The target was a rhodanese domain-containing protein from the green alga Coccomyxa, or possibly one domain of it. Its binding site centered on a loop bearing methionine and glutamine side chains, flanked by charged helical surfaces.

Target sequence: MPIGFIEGKELAALLRGPEKASTCVLDVRDADFAGGHIPGVLNIWSDEFAGDDSVDSIIKQHAFTQYKMIVVTCFMSQQRGPSCARRVDSRLEMLNDPGRPAVKVLYGGMRKFKQDYAGQPDLLEDC

Starting antibody Fv: VH: EVQLVESGGGLVKPGGSLKLSCTASGFTFSKYDMSWVRQTPEKRLEWVAFISRGGKLKYYPDTVKGRFTISRDNAENTLYLQMSSLKSEDTAIYYCARVDDSGLAYWGLGTTLTVSS VL: DIQMTQSPSSLSASLGGRVTITCKASQDIYKQVAWYQHKPGKGPRLLIHYSDELQPGIPSRFSGSGSGRDYSFSISNLEPEDVATYYCLQALIGYSFGAGTKLELK

Predicted starting complex, target first:
């Protein structure tokens, strides 16, 4: 099943509105995490999503089932972001939880988001 | 300058095994994801494996899944492709490629695998 | 798997001319497309990524465009060094190449 994408402007609206607390931003960057990120982001390196047991542990440890949406990003939303999003979505489906979160990938990744929201500290910090 | 040098190609009978190596220089190897791509005799390019810079996250197309294993040794700046259950369709020039934010940005010159009776 | 359908399979054009190559993806790939030039005896050369972003050092006579499933690549002011095979690549998840377009000069 293809993973859906969310535009940066839609994510910004979620993070600035009443859905902020029910939206989890998962940034799977590693050394390239430096140079700016979304405030409150959960940064777990993409390598940690390599096995089903590891993904299940992440879902449990960070209470992913409590959110309405998990927005996954990496730098370009190429390979790492989509792959991790697919794995999380697959494991959430295996839990057979009727209220499970939607899993989306950030369109254009952090590169585009940083370009679009430079200088807006509610959306981008540690630049 | 980025350099990627593949080796280990040769002639193998169907059902056989072979391990390719790719030695990297001119950049910090452990900071980059890596891939193997092959060019068939028909001049088609086919991706065959991806490995994350930490070595844990691996992807394969269905055509080679279960038969090929990508691995890396970051201390030796070397990428590997272990191939087994080889078929005539695996005959190709095999390139290693460095994955950048812009995709498969740097490629080696390739090493040739021939699978023939 | 995401399939990339590249057209045409071959082209013949004059020096100074312009050619266009297309790729259609089997699903939306969100501009995650790259274009490569490949000459015998060398590794492929990345020209364009993210649909329309030129790699450093690539002449501006190479260009790309597209979104969704439909992508195009053009070469203007054709030069003899442009004789090569050109490939599109989807880079969203996994990698899938188009079948290639062999460019020859008349």
């Amino acid at each position: 099943m293809p993973i859906g994408f969310i535009e940066g402007k839609e994510l910004a609206a979620l993070l600035r509105g009443p859905e902020k607390a029910s939206t989890c931003v998962l940034d799977v960057r590693d050394a390239d995490f430096a140079g700016g990120h979304i405030p409150g982001v959960l940064n777990i390196w993409s390598d940690e999503f390599a096995g089903d047991d590891s993904v299940d542990s992440i879902i449990k440890q960070h209470a992913f089932t409590q959110y309405k949406m998990i927005v996954v990003t990496c730098f370009m939303s190429q390979q790492r972001g989509p792959s991790c999003a697919r794995r999380v979505d697959s494991r959430l489906e295996m839990l057979n939880d009727p209220g499970r979160p939607a899993v989306k990938v950030l369109y254009g990744g952090m590169r585009k988001f940083k370009q679009d929201y430079a200088g807006q500290p509610d959306l981008l910090e540690d630049c | 300058e980025v350099q990627l040098v593949e080796s280990g190609g040769g002639l193998v009978k169907p059902g056989g095994s072979l391990k390719l190596s790719c030695t990297a220089s001119g950049f910090t190897f452990s900071k980059y994801d890596m891939s193997w791509v092959r060019q068939t005799p028909e001049k088609r390019l086919e991706w065959v494996a991806f490995i994350s810079r930490g070595g844990k996250l691996k992807y394969y197309p269905d055509t080679v899944k279960g038969r090929f294993t990508i691995s890396r040794d970051n201390a030796e700046n070397t990428l590997y492709l272990q191939m087994s259950s080889l078929k005539s369709e695996d005959t190709a020039i095999y390139y290693c490629a460095r994955v950048d934010d812009s995709g498969l940005a740097y490629w080696g010159l390739g090493t040739t695998l021939t699978v023939s009776s | 798997d995401i399939q990339m359908t590249q057209s045409p399979s071959s082209l013949s054009a004059s020096l100074g001319g312009r050619v266009t190559i297309t790729c259609k993806a089997s699903q939306d790939i969100y501009k995650q497309v790259a274009w490569y030039q490949h000459k015998p005896g060398k590794g492929p050369r990345l020209l364009i990524h993210y649909s329309d972003e030129l790699q450093p050092g690539i002449p501006s006579r190479f260009s790309g465009s597209g979104s969704g499933r439909d992508y195009s690549f053009s070469i203007s002011n054709l030069e003899p060094e442009d004789v090569a095979t050109y490939y599109c690549l989807q880079a969203l998840i996994g990698y899938s190449f188009g079948a290639g377009t062999k460019l020859e000069l008349k």

Nothing described here was made or assayed; all structures and binding effects were computed. Numbering runs sequentially along each chain. Binder residues are marked VH or VL, and unmarked residues belong to the target.

The first step was VH F50V + VL A91V + VL Y95F. VH Phe50 had no stable target contact, VL Ala91 packed against Gln78 and hydrogen-bonded through its backbone to Gln79, and VL Tyr95 rested on Gln79. Predicted affinity increased, and this variant became the running best. Both VL positions kept their contacts, while VL Leu92 reached Pro82. VH Asp101 gained packing on Met76 and a backbone hydrogen bond to Gln78, and lost its proximity to the like-charged Asp32. The loops may have settled more snugly, though no single replacement could be credited.

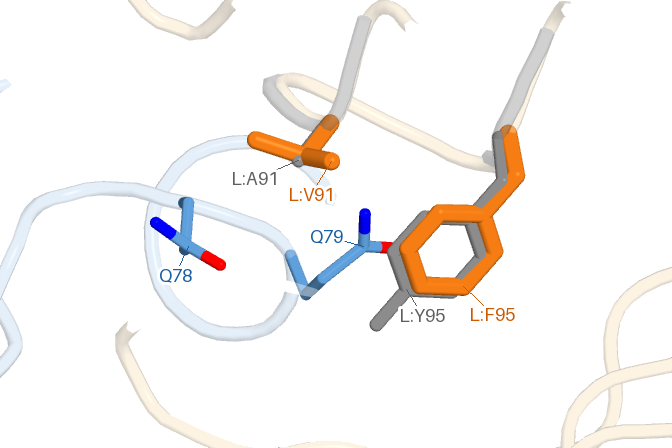
VL A91V + VL Y95F beside Gln78 and Gln79, with old side chains gray, new ones orange and target residues blue. Dashes in these pictures mark polar contacts in a single prediction; the description keeps to bonds found in a majority of the models.

Next came VH G55T + VH D101N. VH Gly55 grazed Asp47, while VH Asp101 lay against Phe75 and Met76 and bonded to Gln78. Predicted affinity decreased sharply, and no reliable complex emerged. Asparagine keeps aspartate's shape, so either the charge mattered or the branched threonine strained CDR-H2.

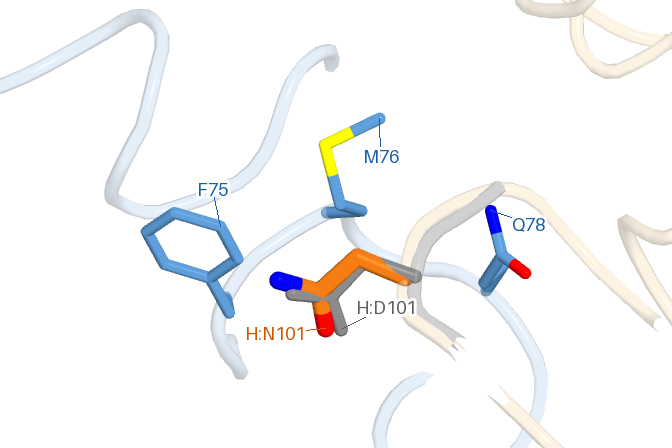
VH D101N near Phe75, Met76 and Gln78, superposed on the earlier pose.

In VH R53L + VH K56D + VH G103P, the outgoing residues formed a salt bridge with Asp30, packed on Asp47 and brushed Gln78, respectively. The result was a large decrease in predicted affinity, with the binding mode unresolved. Removing positive charges and adding a carboxylate probably suited this acidic patch poorly, and proline may also have distorted CDR-H3.

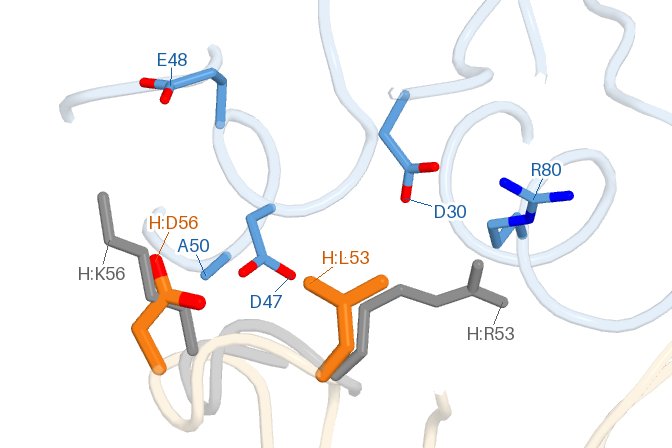
VH R53L + VH K56D on the earlier pose, near Asp30, Asp47, Glu48 and Arg80.

The fourth step, VH D101G + VL I93F, altered the aspartate beside Phe75 and Met76 and the isoleucine lying on Pro82, Ser83 and Arg86. Predicted affinity fell steeply, and the model could not place the binder with confidence. Glycine offers no side chain for packing, and phenylalanine may have been too bulky against the helix.

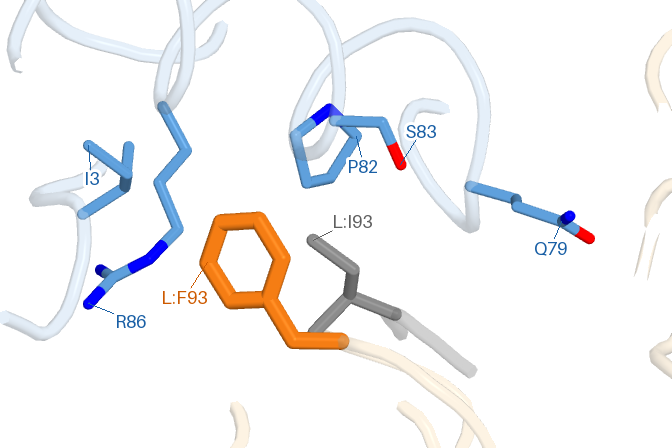
VL I93F with Gln79, Pro82, Ser83 and Arg86.

VL I93A + VL G94S changed the same isoleucine and its neighbor, whose backbone hydrogen-bonded to Gln79. Predicted affinity decreased greatly, leaving no trustworthy pose. Alanine would cover less of the helix, and serine might disfavor a backbone turn open to glycine.

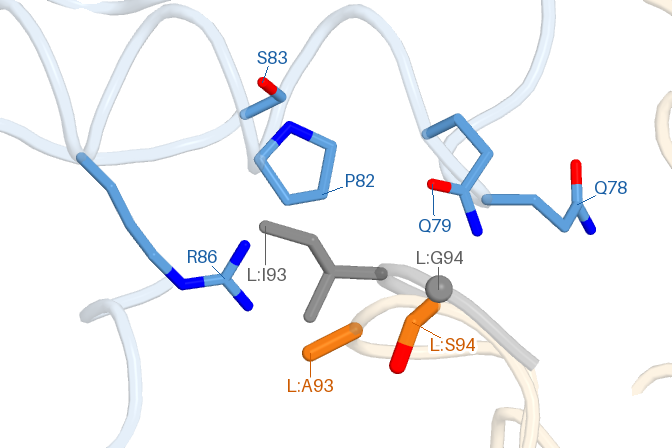
VL I93A + VL G94S near Gln79, Pro82, Ser83 and Arg86.

The next step was VH S52H + VH L57T + VL I93N. VH Ser52 hydrogen-bonded to Asp47, VH Leu57 packed on Ser46, Asp47 and Ala50, and VL Ile93 still covered its helix. A steep decrease in predicted affinity followed, without a dependable structure. Histidine may not have fitted where serine did, and the other replacements traded nonpolar packing surface for polar groups.

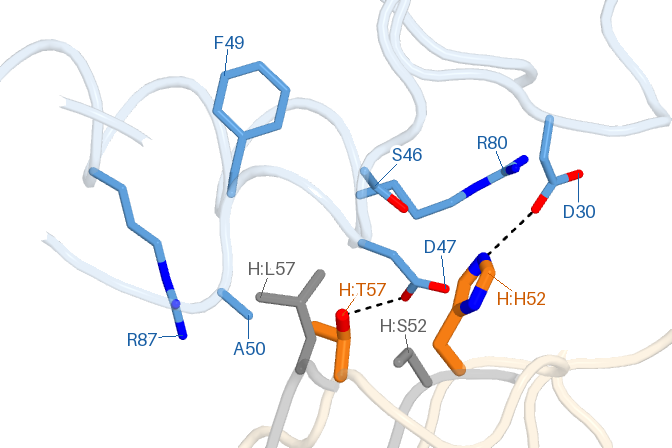
VH S52H + VH L57T around Ser46, Asp47 and Ala50.

VH L57Y + VH D100E + VH G103L enlarged that leucine and two CDR-H3 residues at the fringe of Gln78. Predicted affinity was much lower, and the docking was uncertain. Crowding was a plausible cause, since even lightly contacting residues may have little room to grow.

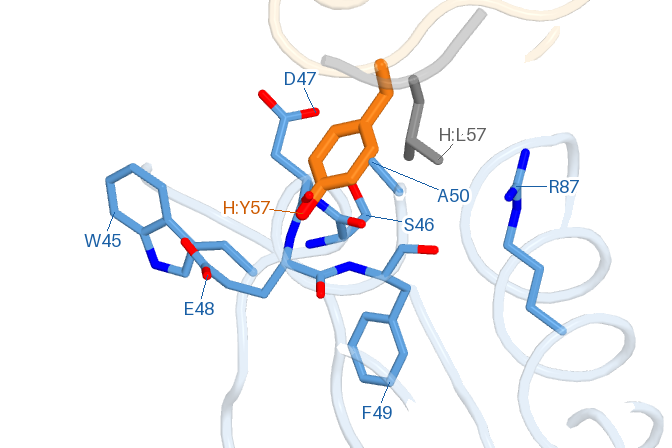
VH L57Y on the earlier pose, near Ser46, Asp47 and Ala50.

The eighth step was VH G55Y + VL F95Y, replacing the glycine at the edge of Asp47 and the phenylalanine on Gln79. Predicted affinity increased, making this the running best. The new tyrosines touched the target much as their predecessors had. Elsewhere, VH Tyr59 gained packing and a hydrogen bond with Arg87, although VH Gly54 lost its backbone bond to Asp47 and VH Asp101 again approached Asp32. The benefit may have come indirectly, through a shift in CDR-H2, but the two replacements were not separated.

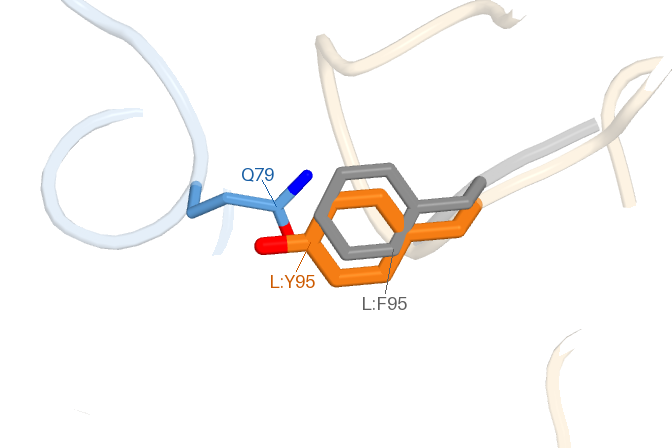
VL F95Y beside Gln79.

VH L57T + VL E53Q then replaced the leucine on Ser46, Asp47 and Ala50 and the glutamate paired with Arg111. Predicted affinity decreased markedly. The binder adopted a different pose, with VH Thr57 packing on Met1 and hydrogen-bonding to Glu93, and VL Gln53 only skimming Gln79. Losing nonpolar packing and a salt bridge together probably undermined the original orientation.

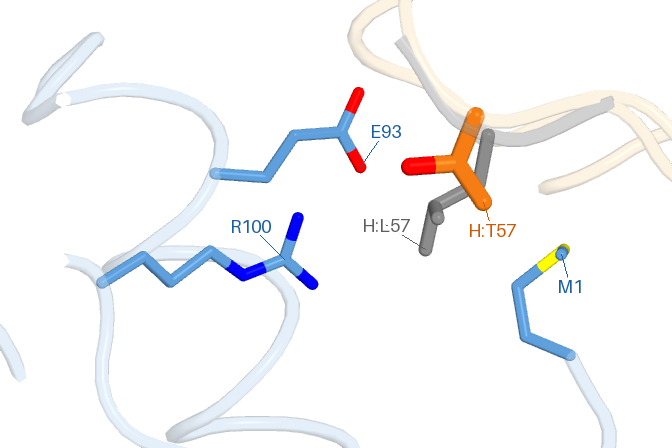
VH L57T near Met1, Glu93 and Arg100, with the earlier binder superposed on the variant's pose.

In VH S102R + VL I93P, the serine had only a glancing contact with Gln78, and the isoleucine now lay on Pro82 and Arg86. Here predicted affinity dropped heavily. VH Arg102 stayed marginal, while VL Pro93 packed on Gln79, Pro82 and Ser83 but missed Arg86. VL Leu92 gained a backbone bond to Gln79, and VH Asp101 moved clear of Asp32. However, the VH Tyr59 bond to Arg87 and VL Tyr50 packing on Met76 disappeared, and these losses apparently outweighed the gains.

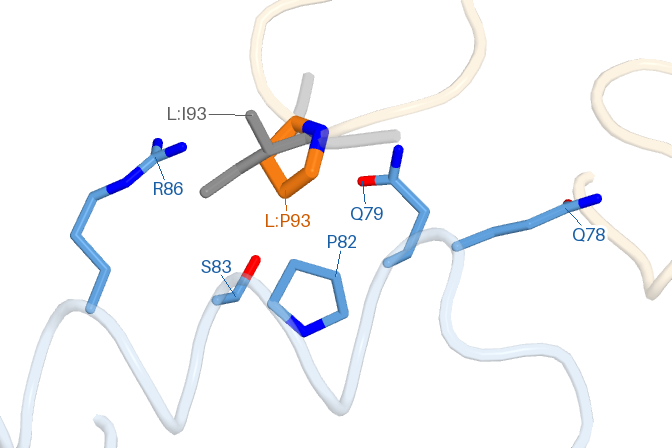
VL I93P with Gln79, Pro82, Ser83 and Arg86.

The following step was VL Y30R + VL L92E. The tyrosine packed on Phe5 and Tyr107, and the leucine on Phe5 and Pro82, its backbone bonding to that of Gln79. Predicted affinity decreased strongly, and no convincing arrangement was found. Charged groups were likely poor partners for this hydrophobic patch.

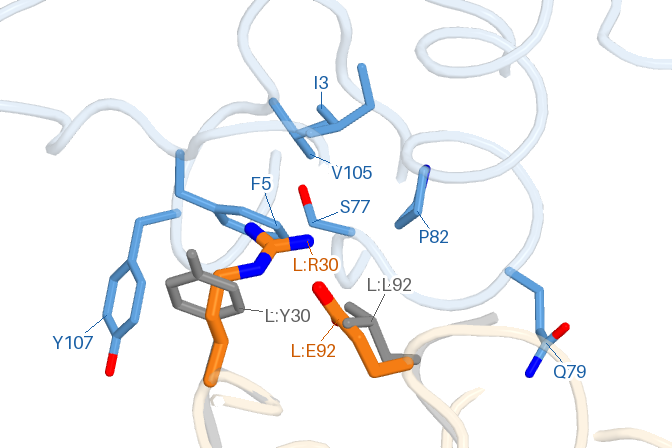
VL Y30R + VL L92E on the earlier pose, near Phe5, Gln79, Pro82 and Tyr107.

VH R53L + VH G54L + VL Y95G replaced the arginine paired with Asp30, a glycine bordering Asp47 and the ring on Gln79. The modelled complex suffered a large decrease in affinity, and its geometry was unreliable. Leucine cannot form the salt bridge, and glycine would leave Gln79 without its aromatic cover; either could have contributed.

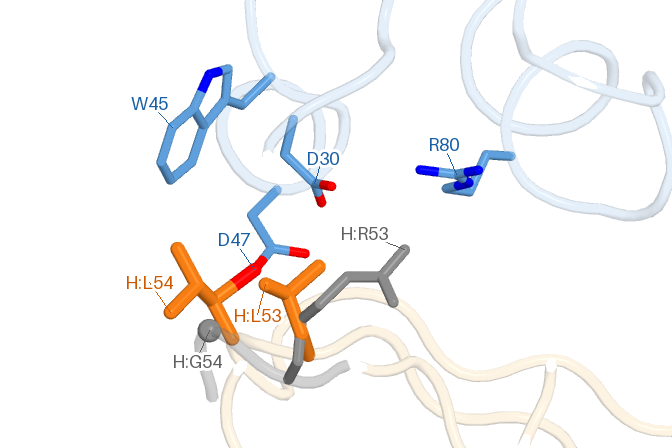
VH R53L + VH G54L near Asp30, Trp45, Asp47 and Arg80.

With VL Q27L + VL G94L, the residues exchanged were a glutamine just reaching Pro2 and the glycine bonded to Gln79. Predicted affinity fell far below that of the running best, with no credible pose. As with serine earlier, a side chain at VL position 94 may have disturbed the turn, though neither was tried alone.

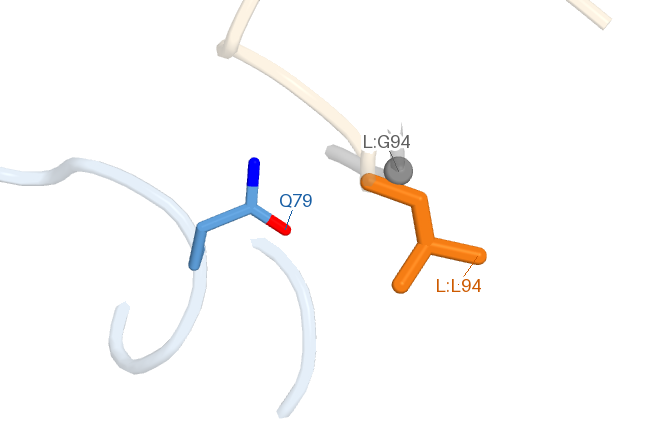
VL G94L beside Gln79, superposed on the earlier pose.

Another step was VH G54P + VL I29V + VL I93F. VH Gly54 lightly touched Asp47, VL Ile29 had no lasting target contact, and VL Ile93 packed on Pro82 and Arg86. Predicted affinity decreased severely, and the binder's placement was again doubtful. Proline may have constrained CDR-H2, or phenylalanine crowded the helix.

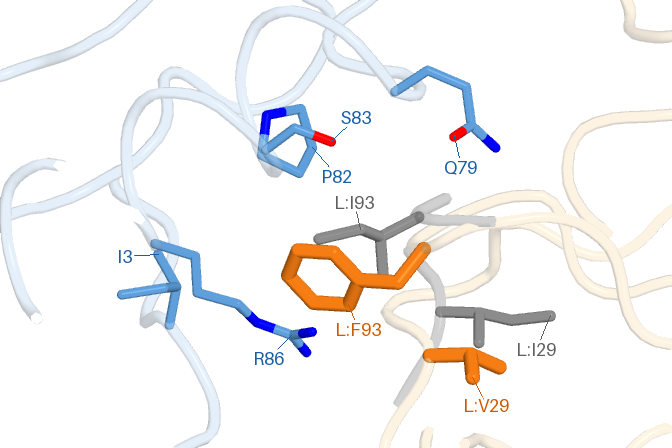
VL I29V + VL I93F, with Gln79, Pro82, Ser83 and Arg86.

The best design overall came from the eighth step. It carried VH F50V + VH G55Y + VL A91V, with VL Tyr95 restored. Its predicted affinity was far above that of the starting Fv, and its interface was modelled with confidence.

Final design: VH: EVQLVESGGGLVKPGGSLKLSCTASGFTFSKYDMSWVRQTPEKRLEWVAVISRGYKLKYYPDTVKGRFTISRDNAENTLYLQMSSLKSEDTAIYYCARVDDSGLAYWGLGTTLTVSS VL: DIQMTQSPSSLSASLGGRVTITCKASQDIYKQVAWYQHKPGKGPRLLIHYSDELQPGIPSRFSGSGSGRDYSFSISNLEPEDVATYYCLQVLIGYSFGAGTKLELK

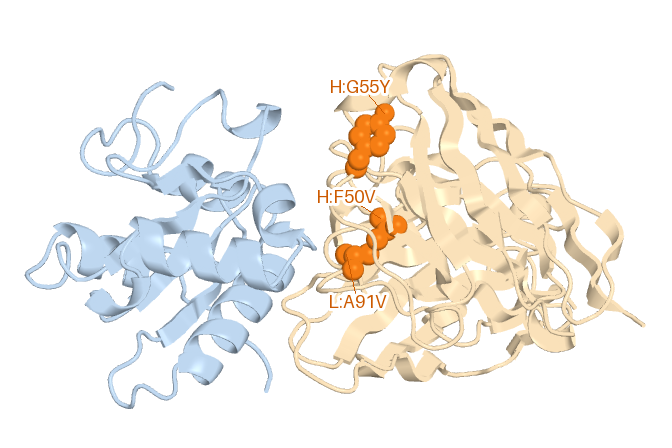
The final complex, target pale blue and binder pale orange, with side chains that differ from the start as orange spheres.

The predictions favored a binder that gripped the loop from Phe75 to Gln79. VL Gln32 and the backbones of VL Val91, Leu92 and Gly94 supplied hydrogen bonds, an aromatic ring at VL position 95 covered Gln79, and VL Tyr50 and VH Asp101 packed on Met76. Around this center, nonpolar surfaces suited aromatic or aliphatic partners: VL Tyr30 and Leu92 at Phe5, VL Ile93 at Pro82, and VH Leu57 at Ala50. Charged sites suited complementary groups: VH Arg53 for Asp30, VH Ser52 and Lys56 for Asp47 and Glu48, VH Tyr59 for Arg87, and VL Glu53 for Arg111.

The predictions disfavored variants that broke salt bridges, put charges on the Phe5 patch, or replaced VH Gly54, Leu57, Asp101 or Gly103, or VL Ile93 or Gly94. Because every step combined replacements, these individual preferences remained inferences.